# Side-chain replacements in a nanobody against a Paenibacillus DivIVA domain-containing protein

The surface this nanobody covers is largely helical, with leucines and a phenylalanine lying among acidic side chains and arginines. It belongs to the target, a DivIVA domain-containing protein from Paenibacillus.

Target sequence: MSFFKREQNLTNSDYNITSSEVVDLKQLANNRTDWDYSNGDVEAGDEVLLQLQAQLDDTERELAERIALERKFKQLFVEQQAFVNRRVRQAHMAAIAHQEDFARRALSEKRLAEAKMKEYLASYDLYKAEAEQLRDKFAHLLGQLEALEQERGNPANRKEHGDGSMSMPDIQSSLSGADYTEGG

Starting nanobody: EVQLLESGGGEVQPGGSLRLSCAASGFTFSVKYMSWYRQAPGKQREWVSVIKLFDKTVYAESVKGRFTISRDNAKNTLYLQMSSLRAEDTAVYYCAKVANVALYEDPDAIDYWGQGTLVTVKP

Here is the predicted structure of the unmutated complex.
């Protein structure tokens, strides 16, 4: 399978960022058990949100940078392919014209360009993989934020969850009424 | 099922103002990037503005300073306040749910579109 066929068949599904597993936010809060409780309960919760905000912002920036690099090395690869194609044609025309030294030089330049193509392909694969990891990280952080917002938005659950409910929020049931601050 | 329902379009004089609304359902609204796009007659759909998490906003250069995107997460509603309207702002305006957050200016990064609401700025 050639790199160009895989590259041209990349779809918008590679750009679709979806929610993934929700991490237990209580476990994250428990890792901060040495906090002072004078104003700490509200400040500890606010700090978790601030940390999520900073990580989401940083991850979006890093993802955009990796996508830009992915696109850069894709373009560099395409340009080298065009250069290889030109050198093949030049070698063919030189051979027809019995200019063997020129044909030999064109093929040498083709081989150097093919080595560059290999380097650009490796960089493309690297940044594509890093972008995929960052998309997964962003989806993970979104899941943490979503779970935190559902816990804070449901006052009835605050008392019941003190009894050890371990259920993750059901995202399919949150569409209507779950956040009905309007009072219907 | 995701639904995006725009409203608030209409006719307005140059220099006037309109506020567009988009009622969203079928997903957790507060954790998604939401965007406005527009399409003038005979032209391609173009990005107008995005609202990210934590109310961070970005605008197309052509509308910066005149349009304000906002949202109310309690009401699952996206807004576009348009002021100082010009004839070139005449278009169908679309509410859009962003799938690929790094590419929000690209229509291919959008997984769901509203039906659109027409804004006409009279010459």
């Amino acid at each position: 399978m050639s790199f160009f066929k895989r590259e041209q068949n990349l779809t918008n599904s590679d750009y679709n960022i979806t929610s993934s597993e929700v991490v237990d936010l209580k476990q994250l809060a428990n890792n901060r058990t040495d906090w002072d409780y004078s104003n700490g309960d509200v400040e500890a919760g606010d700090e978790v949100l601030l940390q999520l905000q900073a990580q989401l912002d940083d991850t979006e920036r890093e993802l955009a940078e990796r996508i830009a690099l992915e696109r850069k090395f894709k373009q560099l690869f395409v340009e080298q392919q065009a250069f290889v194609n030109r050198r093949v044609r030049q070698a063919h025309m030189a051979a027809i014209a019995h200019q063997e030294d020129f044909a030999r030089r064109a093929l040498s330049e083709k081989r150097l360009a093919e080595a560059k193509m290999k380097e650009y392909l490796a960089s493309y694969d690297l940044y594509k993989a890093e972008a995929e990891q960052l998309r997964d990280k962003f989806a993970h952080l979104l899941g943490q934020l979503e779970a935190l917002e559902q816990e804070r938005g449901n006052p009835a659950n605050r008392k019941e969850h003190g009894d050890g409910s371990m259920s993750m929020p059901d995202i399919q049931s949150s569409l209507s009424g779950a956040d009905y601050t309007e009072g219907g | 099922e995701v639904q995006l329902l725009e409203s608030g379009g209409g006719e307005v004089q140059p220099g006037g103002s309109l506020r567009l609304s988009c009622a969203a359902s079928g997903f957790t609204f507060s954790v998604k990037y939401m965007s406005w796009y527009r399409q003038a007659p005979g032209k391609q759909r173009e990005w107008v503005s995005v609202i990210k998490l934590f109310d961070k906003t970005v605008y197309a250069e052509s509308v910066k300073g005149r349009f304000t995107i906002s949202r109310d997460n309690a009401k699952n509603t996206l807004y576009l306040q348009m002021s100082s309207l010009r004839a070139e702002d005449t278009a169908v305006y679309y509410c859009a749910k962003v799938a690929n957050v790094a590419l929000y200016e690209d229509p291919d990064a959008i997984d769901y579109w509203g039906q659109g609401t027409l804004v006409t700025v009279k010459p």

All structures and outcomes here come from computation, not from laboratory measurement. Residues are numbered sequentially along each chain, without an antibody scheme. Each trial alters the current lead, the best binder so far, beginning with the starting nanobody.

1. Problem: In CDR3, Asn100 hydrogen-bonds to the backbone of target Tyr15. What does N100Y do? Solution: Predicted affinity is about the same, and the replacement is not kept. The pose shifts and Tyr100 rests against target Arg135, perhaps compensating for the lost bond.

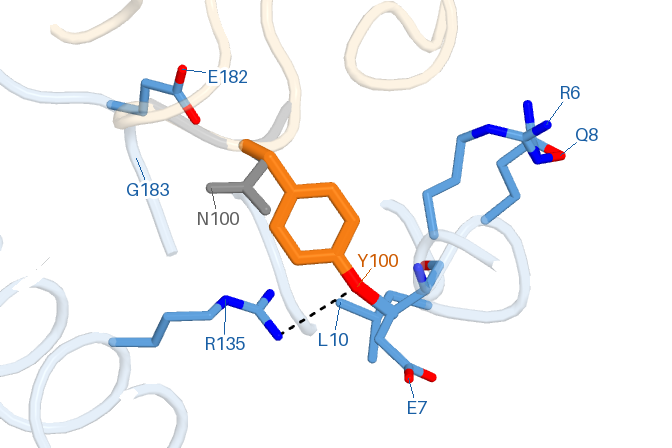
N100Y, with the old side chain gray, the new one orange, and target residues, including Arg135, blue. In every panel, a dashed line is a polar contact in that particular model; a bond that most other predictions lack is treated as absent in the text.

2. Problem: Ser30 in CDR1 hydrogen-bonds to target Glu149, and Val101 in CDR3 contacts target Phe138. How do S30N and V101I fare together? Solution: The variant is a poorer predicted binder and is dropped. It cannot be placed reliably on the target. Either larger side chain might crowd its site, but their effects are inseparable.

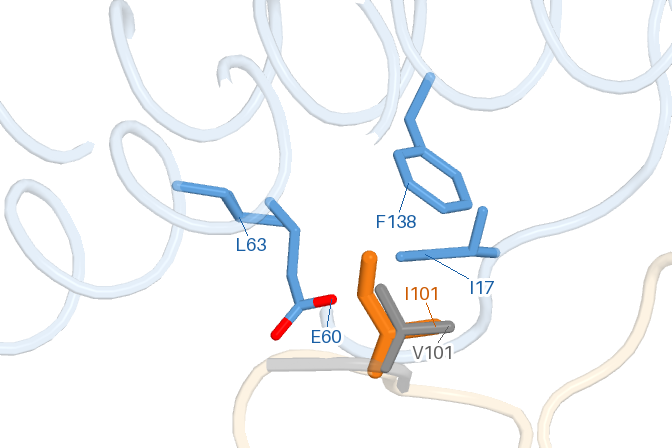
V101I with target Glu60, Leu63 and Phe138.

3. Problem: Phe54 in CDR2 lies against target Gln53, Leu56 and Leu145. What follows from F54T? Solution: Predicted affinity is far lower, so Phe54 stays. No dependable binding arrangement emerges. Threonine is probably too small and polar to cover the leucines as the ring does.

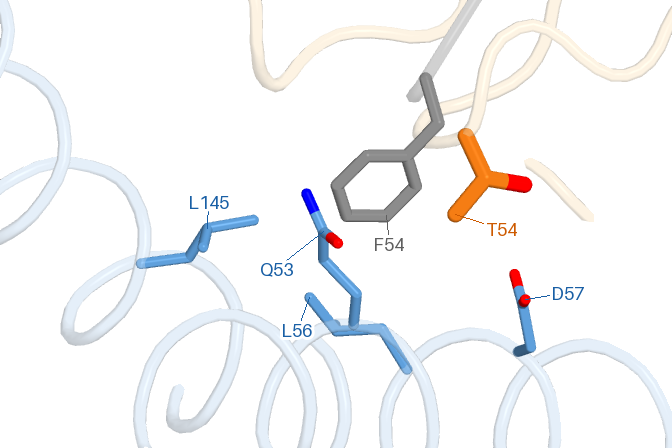
F54T with target Gln53, Leu56 and Leu145.

4. Problem: Tyr33 in CDR1 hydrogen-bonds to target Glu60 and presses against both it and Phe138. What is the effect of Y33R? Solution: It is expected to reduce affinity and is set aside. The new contacts are uncertain. Although arginine could pair with glutamate, charge apparently cannot substitute for a ring that both packs and donates a hydrogen bond.

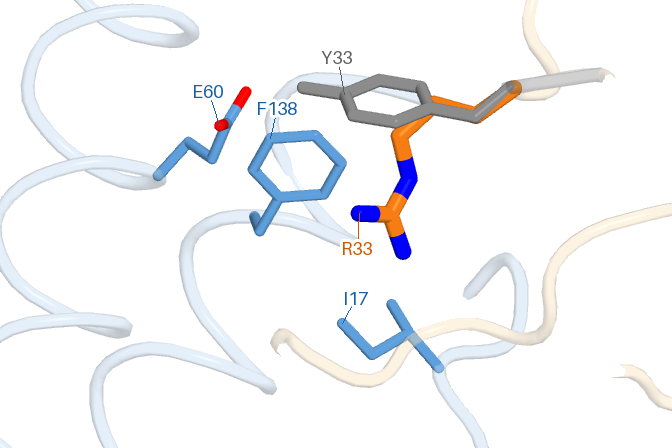
Y33R beside target Ile17, Glu60 and Phe138.

5. Problem: Leu53 in CDR2 touches target Leu56 and Leu142, while binder Tyr33 meets target Glu60 and Phe138. What if L53I accompanies Y33R? Solution: This is a poorer predicted binder, and neither replacement is kept. Its placement is unresolved. Y33R alone could account for the decline, so little is learned about isoleucine.

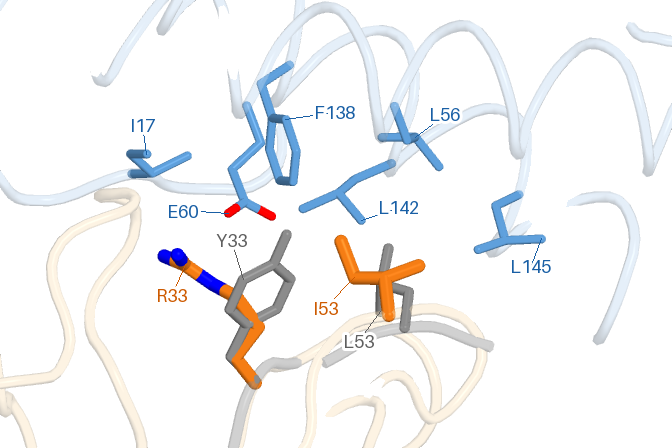
L53I and Y33R with target Leu56, Glu60, Phe138 and Leu142.

6. Problem: Val31 in CDR1 sits against target Leu145 and Glu146, whereas Asp55 in CDR2 has no consistent partner. What do V31T and D55G bring? Solution: Predicted affinity is higher, and both enter the current lead. In a shifted pose, Thr31 hydrogen-bonds to target Glu146, Gly55 grazes target Ser176, and binder Leu53 leaves both its leucine partners. Threonine adds a hydroxyl to a valine-like shape, and removing aspartate may ease repulsion from an acidic surface. Either could be responsible.

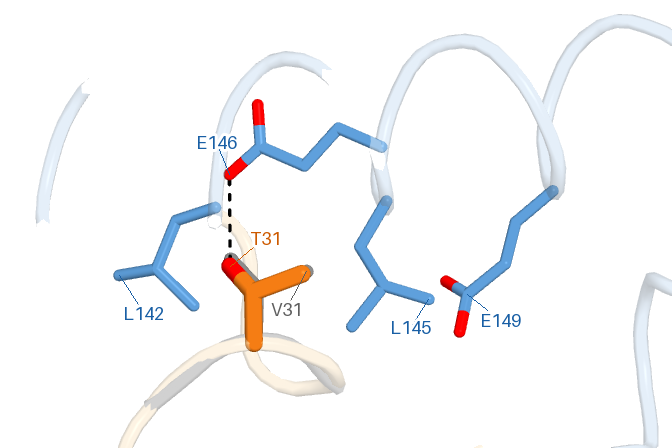
V31T among target Leu145, Glu146 and Glu149.

7. Problem: Leu103 in CDR3 now lies against target Ile67 and Arg71, and binder Tyr33 still engages target Glu60 and Phe138. How does Y33R with L103R perform? Solution: The pair is expected to reduce affinity greatly and is discarded. No trustworthy pose results. Besides losing the tyrosine, the binder may suffer from bringing a positive charge near target Arg71.

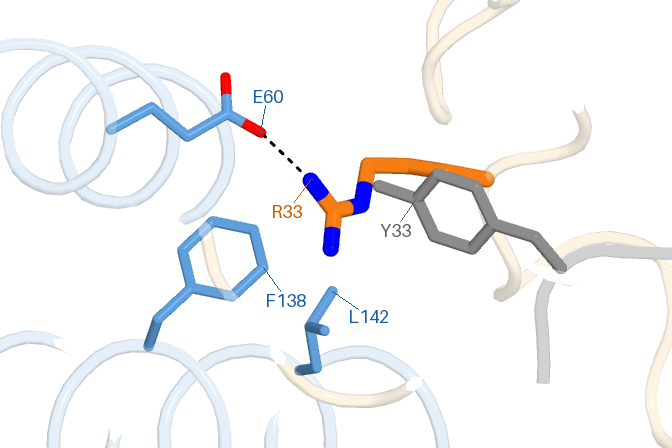
Y33R with target Glu60, Phe138 and Leu142.

8. Problem: Binder Ser30 bonds to target Glu149, and binder Leu103 contacts target Ile67 and Arg71. What happens with S30Y and L103F? Solution: Predicted affinity hardly changes, and the current lead stands. The pose shifts, with Tyr30 against target Glu146 and Glu149 and Phe103 keeping the leucine's partners. Both sites seem to accommodate rings, though opposing effects could cancel.

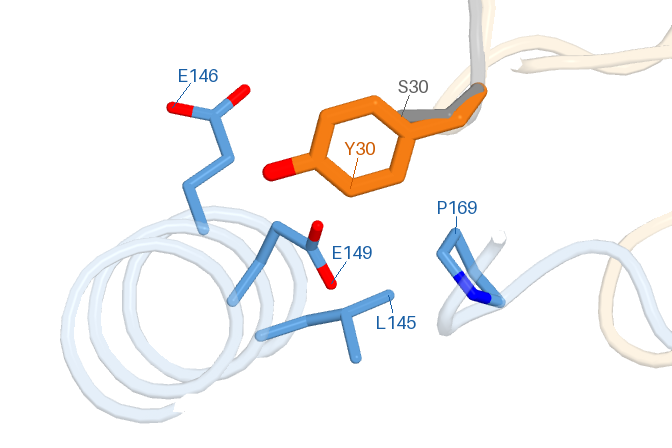
S30Y near target Glu146 and Glu149.

9. Problem: Lys56 in CDR2 touches target Gln53 and forms a salt bridge with target Asp57, while binder Leu103 covers target Ile67 and Arg71. What do K56N and L103N do? Solution: They give a poorer predicted binder and are dropped. In the shifted pose, Asn56 has no lasting contact and Asn103 only brushes target Arg71. Lost charge pairing, lost hydrophobic packing or both probably contribute.

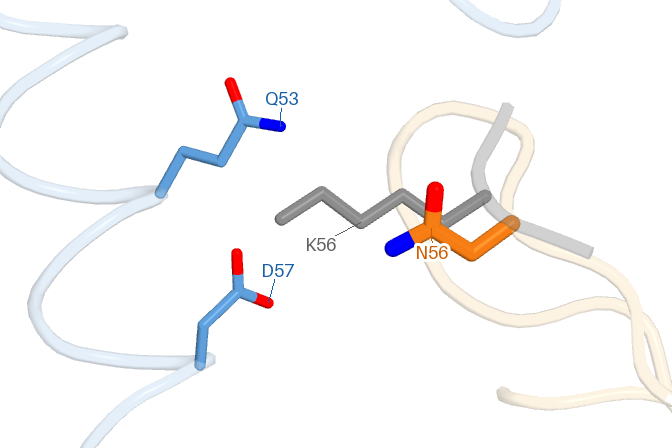
K56N with target Gln53 and Asp57.

10. Problem: Binder Tyr33 retains its contacts with target Glu60 and Phe138. How does Y33K compare? Solution: Predicted affinity is much lower, so tyrosine stays. The complex cannot be modelled with confidence. As with arginine, a flexible cation seems a poor substitute for the aromatic ring and its hydroxyl.

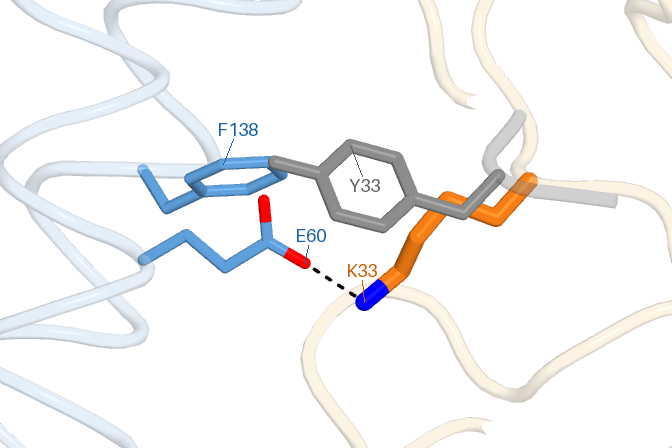
Y33K beside target Glu60 and Phe138.

11. Problem: Ala109 in CDR3 makes no persistent target contact. What comes of A109G? Solution: The variant is a better predicted binder and becomes the current lead. Gly109 also lacks a partner, but the pose shifts and binder Asn100 gains contact with target Arg135. Glycine's backbone freedom may let the loop settle differently.

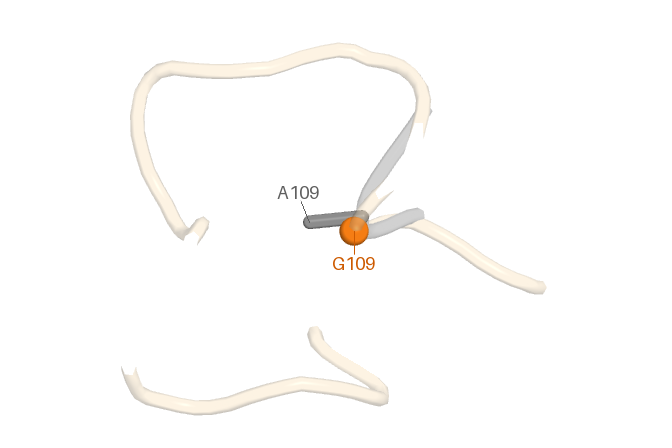
A109G, with no target residue near enough to draw.

12. Problem: Lys52 in CDR2 lies along target Glu60 and forms a salt bridge with it. What does K52L do? Solution: It is expected to reduce affinity sharply and is rejected. No reliable pose is found. Leucine cannot pair with the carboxylate, which may be left partly buried without a countercharge.

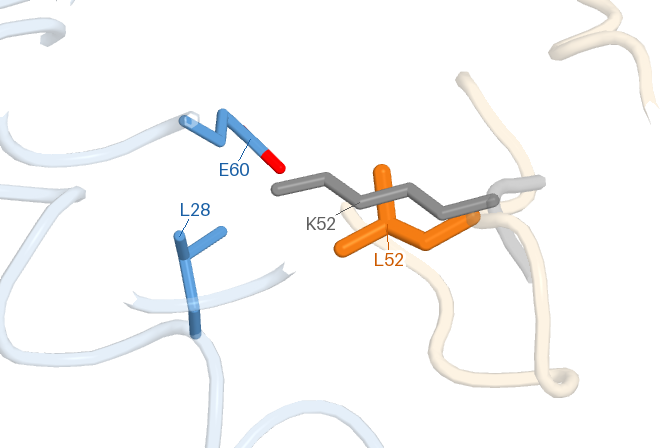
K52L with target Leu28 and Glu60.

13. Problem: Lys32 in CDR1 only skims target Glu146. What is the result of K32S? Solution: It is expected to enhance affinity and joins the current lead. Ser32 has no regular partner, but its neighbours gain contacts as the pose shifts: Thr28 meets target Glu146, Thr31 meets target Leu145, and Ser30 renews its hydrogen bond to target Glu149. Removing the long side chain may let CDR1 sit closer.

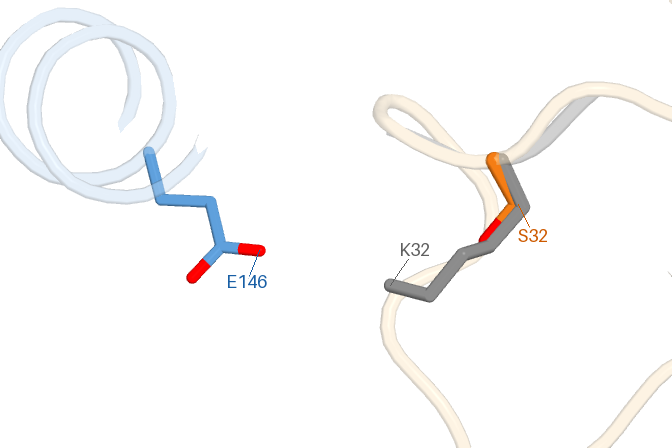
K32S and target Glu146.

14. Problem: Binder Ser30 bonds to target Glu149, and binder Lys52 pairs with target Glu60. How do S30N and K52N fare? Solution: The variant is a far poorer predicted binder and is dropped. The pose shifts, Asn30 holds no stable contact, Asn52 meets target Trp35, and Thr31 loses target Leu145. Trial 12 points to the missing salt bridge, although S30N may contribute.

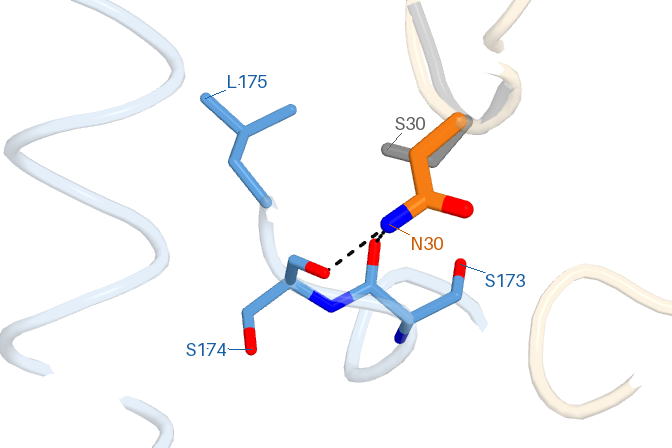
S30N with target Ser173, Ser174 and Leu175.

15. Problem: Asp106 in CDR3 forms a salt bridge with target Arg71. What follows from D106S? Solution: Predicted affinity is essentially unchanged, and Asp106 is retained. Ser106 has no settled partner, while binder Asn73 gains contact with target Asp170. The bridge may be dispensable because binder Asp108 also pairs with that arginine in the current lead.

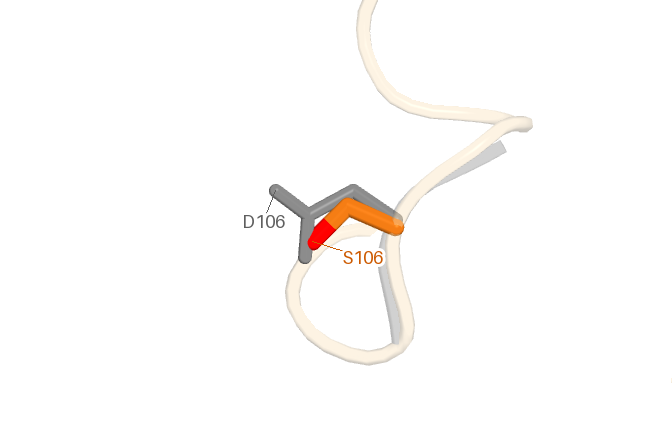
D106S, with no target residue within drawing range.

16. Problem: Binder Asn100 now rests on target Arg135. What does N100P do? Solution: Predicted affinity is far lower, so asparagine stays. The binder adopts a different pose in which Pro100 makes no sustained contact. Since tyrosine is tolerated here in trial 1, proline's constrained backbone and missing amide hydrogen are the likely trouble.

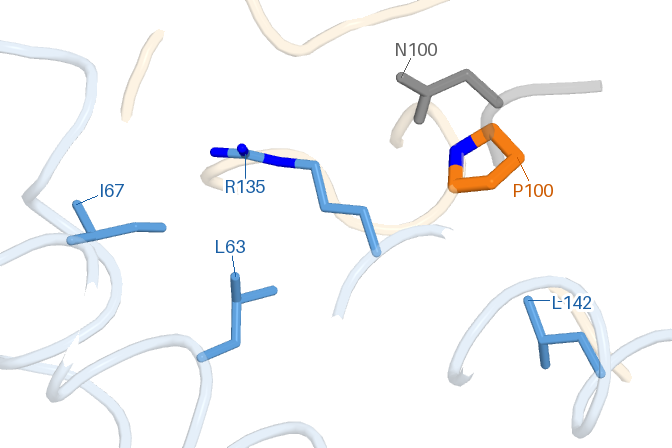
N100P with target Leu63, Ile67, Arg135 and Leu142.

17. Problem: Binder Phe54 contacts target Gln53 and Leu145, and Tyr104 in CDR3 just reaches target Glu60. What happens with F54T and Y104F? Solution: They make a much poorer predicted binder and are discarded. In a different pose, Thr54 keeps only target Gln53, and Phe104 still grazes target Glu60. Given trial 3, losing the ring at position 54 is probably explanation enough.

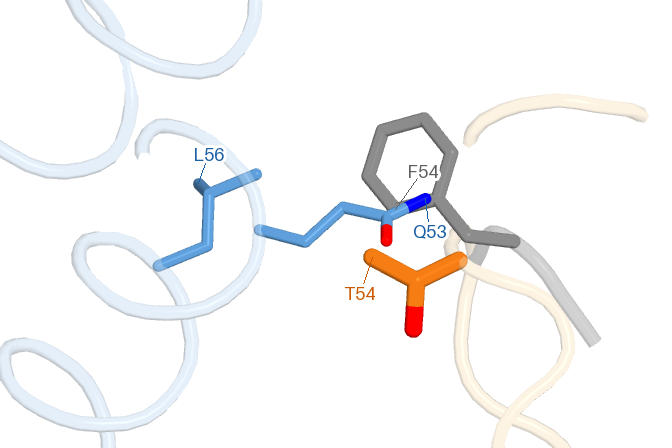
F54T beside target Gln53 and Leu56.

18. Problem: Ala102 in CDR3 nestles against target Leu63 and Ala64, and binder Asp106 pairs with target Arg71. What do A102R and D106G produce? Solution: Predicted affinity is much lower, and neither is kept. The binder's position is uncertain. Because serine is tolerated at 106, a bulky charge in alanine's nonpolar site is the likelier cause, though glycine could also loosen the loop.

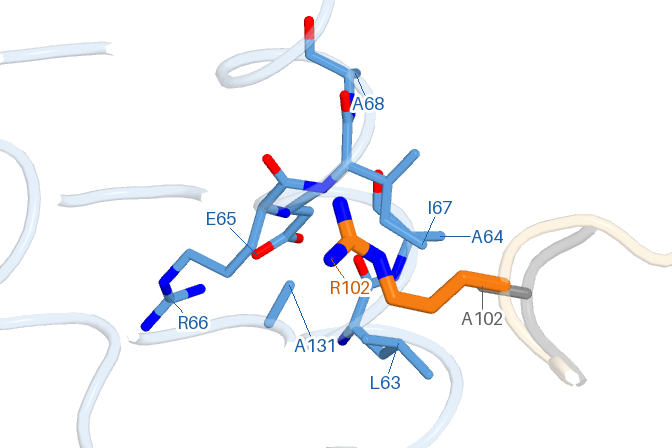
A102R among target Leu63, Ala64 and Ile67.

The best design overall comes from trial 13. It carries V31T, K32S, D55G and A109G, has a confidently modelled interface, and is a far better predicted binder than the starting nanobody.

Final sequence: EVQLLESGGGEVQPGGSLRLSCAASGFTFSTSYMSWYRQAPGKQREWVSVIKLFGKTVYAESVKGRFTISRDNAKNTLYLQMSSLRAEDTAVYYCAKVANVALYEDPDGIDYWGQGTLVTVKP

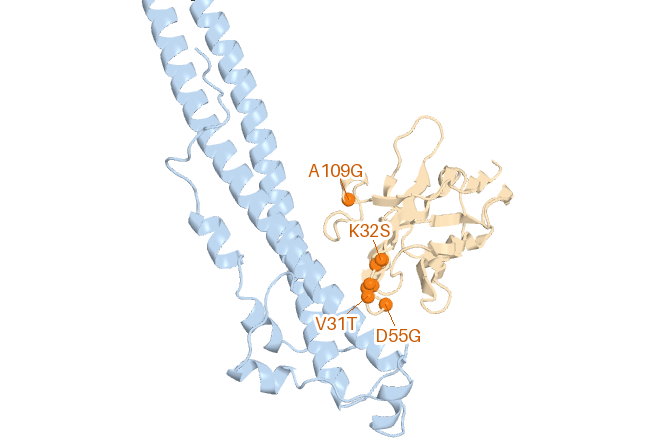
The final complex, with the target pale blue, the binder pale orange, and side chains that differ from the start as orange spheres.

The predictions favor a binder that combines aromatic packing with well-placed charges. Tyr33 serves target Glu60 and Phe138, Lys52 supplies a positive partner for that same glutamate, and Phe54 covers target Gln53 and Leu145. Single replacements support all three choices. Paired trials suggest, less firmly, keeping Lys56 opposite target Asp57, a small residue at 102, and a hydrophobic one at 103 against target Ile67. Val101 adds nonpolar contact with target Phe138.

In CDR1, the favored design offers small hydroxyl side chains at 30 and 31 to target Glu149 and Glu146. Serine at 32 and glycine at 109 appear to help indirectly, while threonine at 31 and glycine at 55 are supported only as a pair. The predictions argue against arginine or lysine at 33, an uncharged residue at 52, a small polar one at 54, proline at 100 and, probably, arginine at 102 or 103.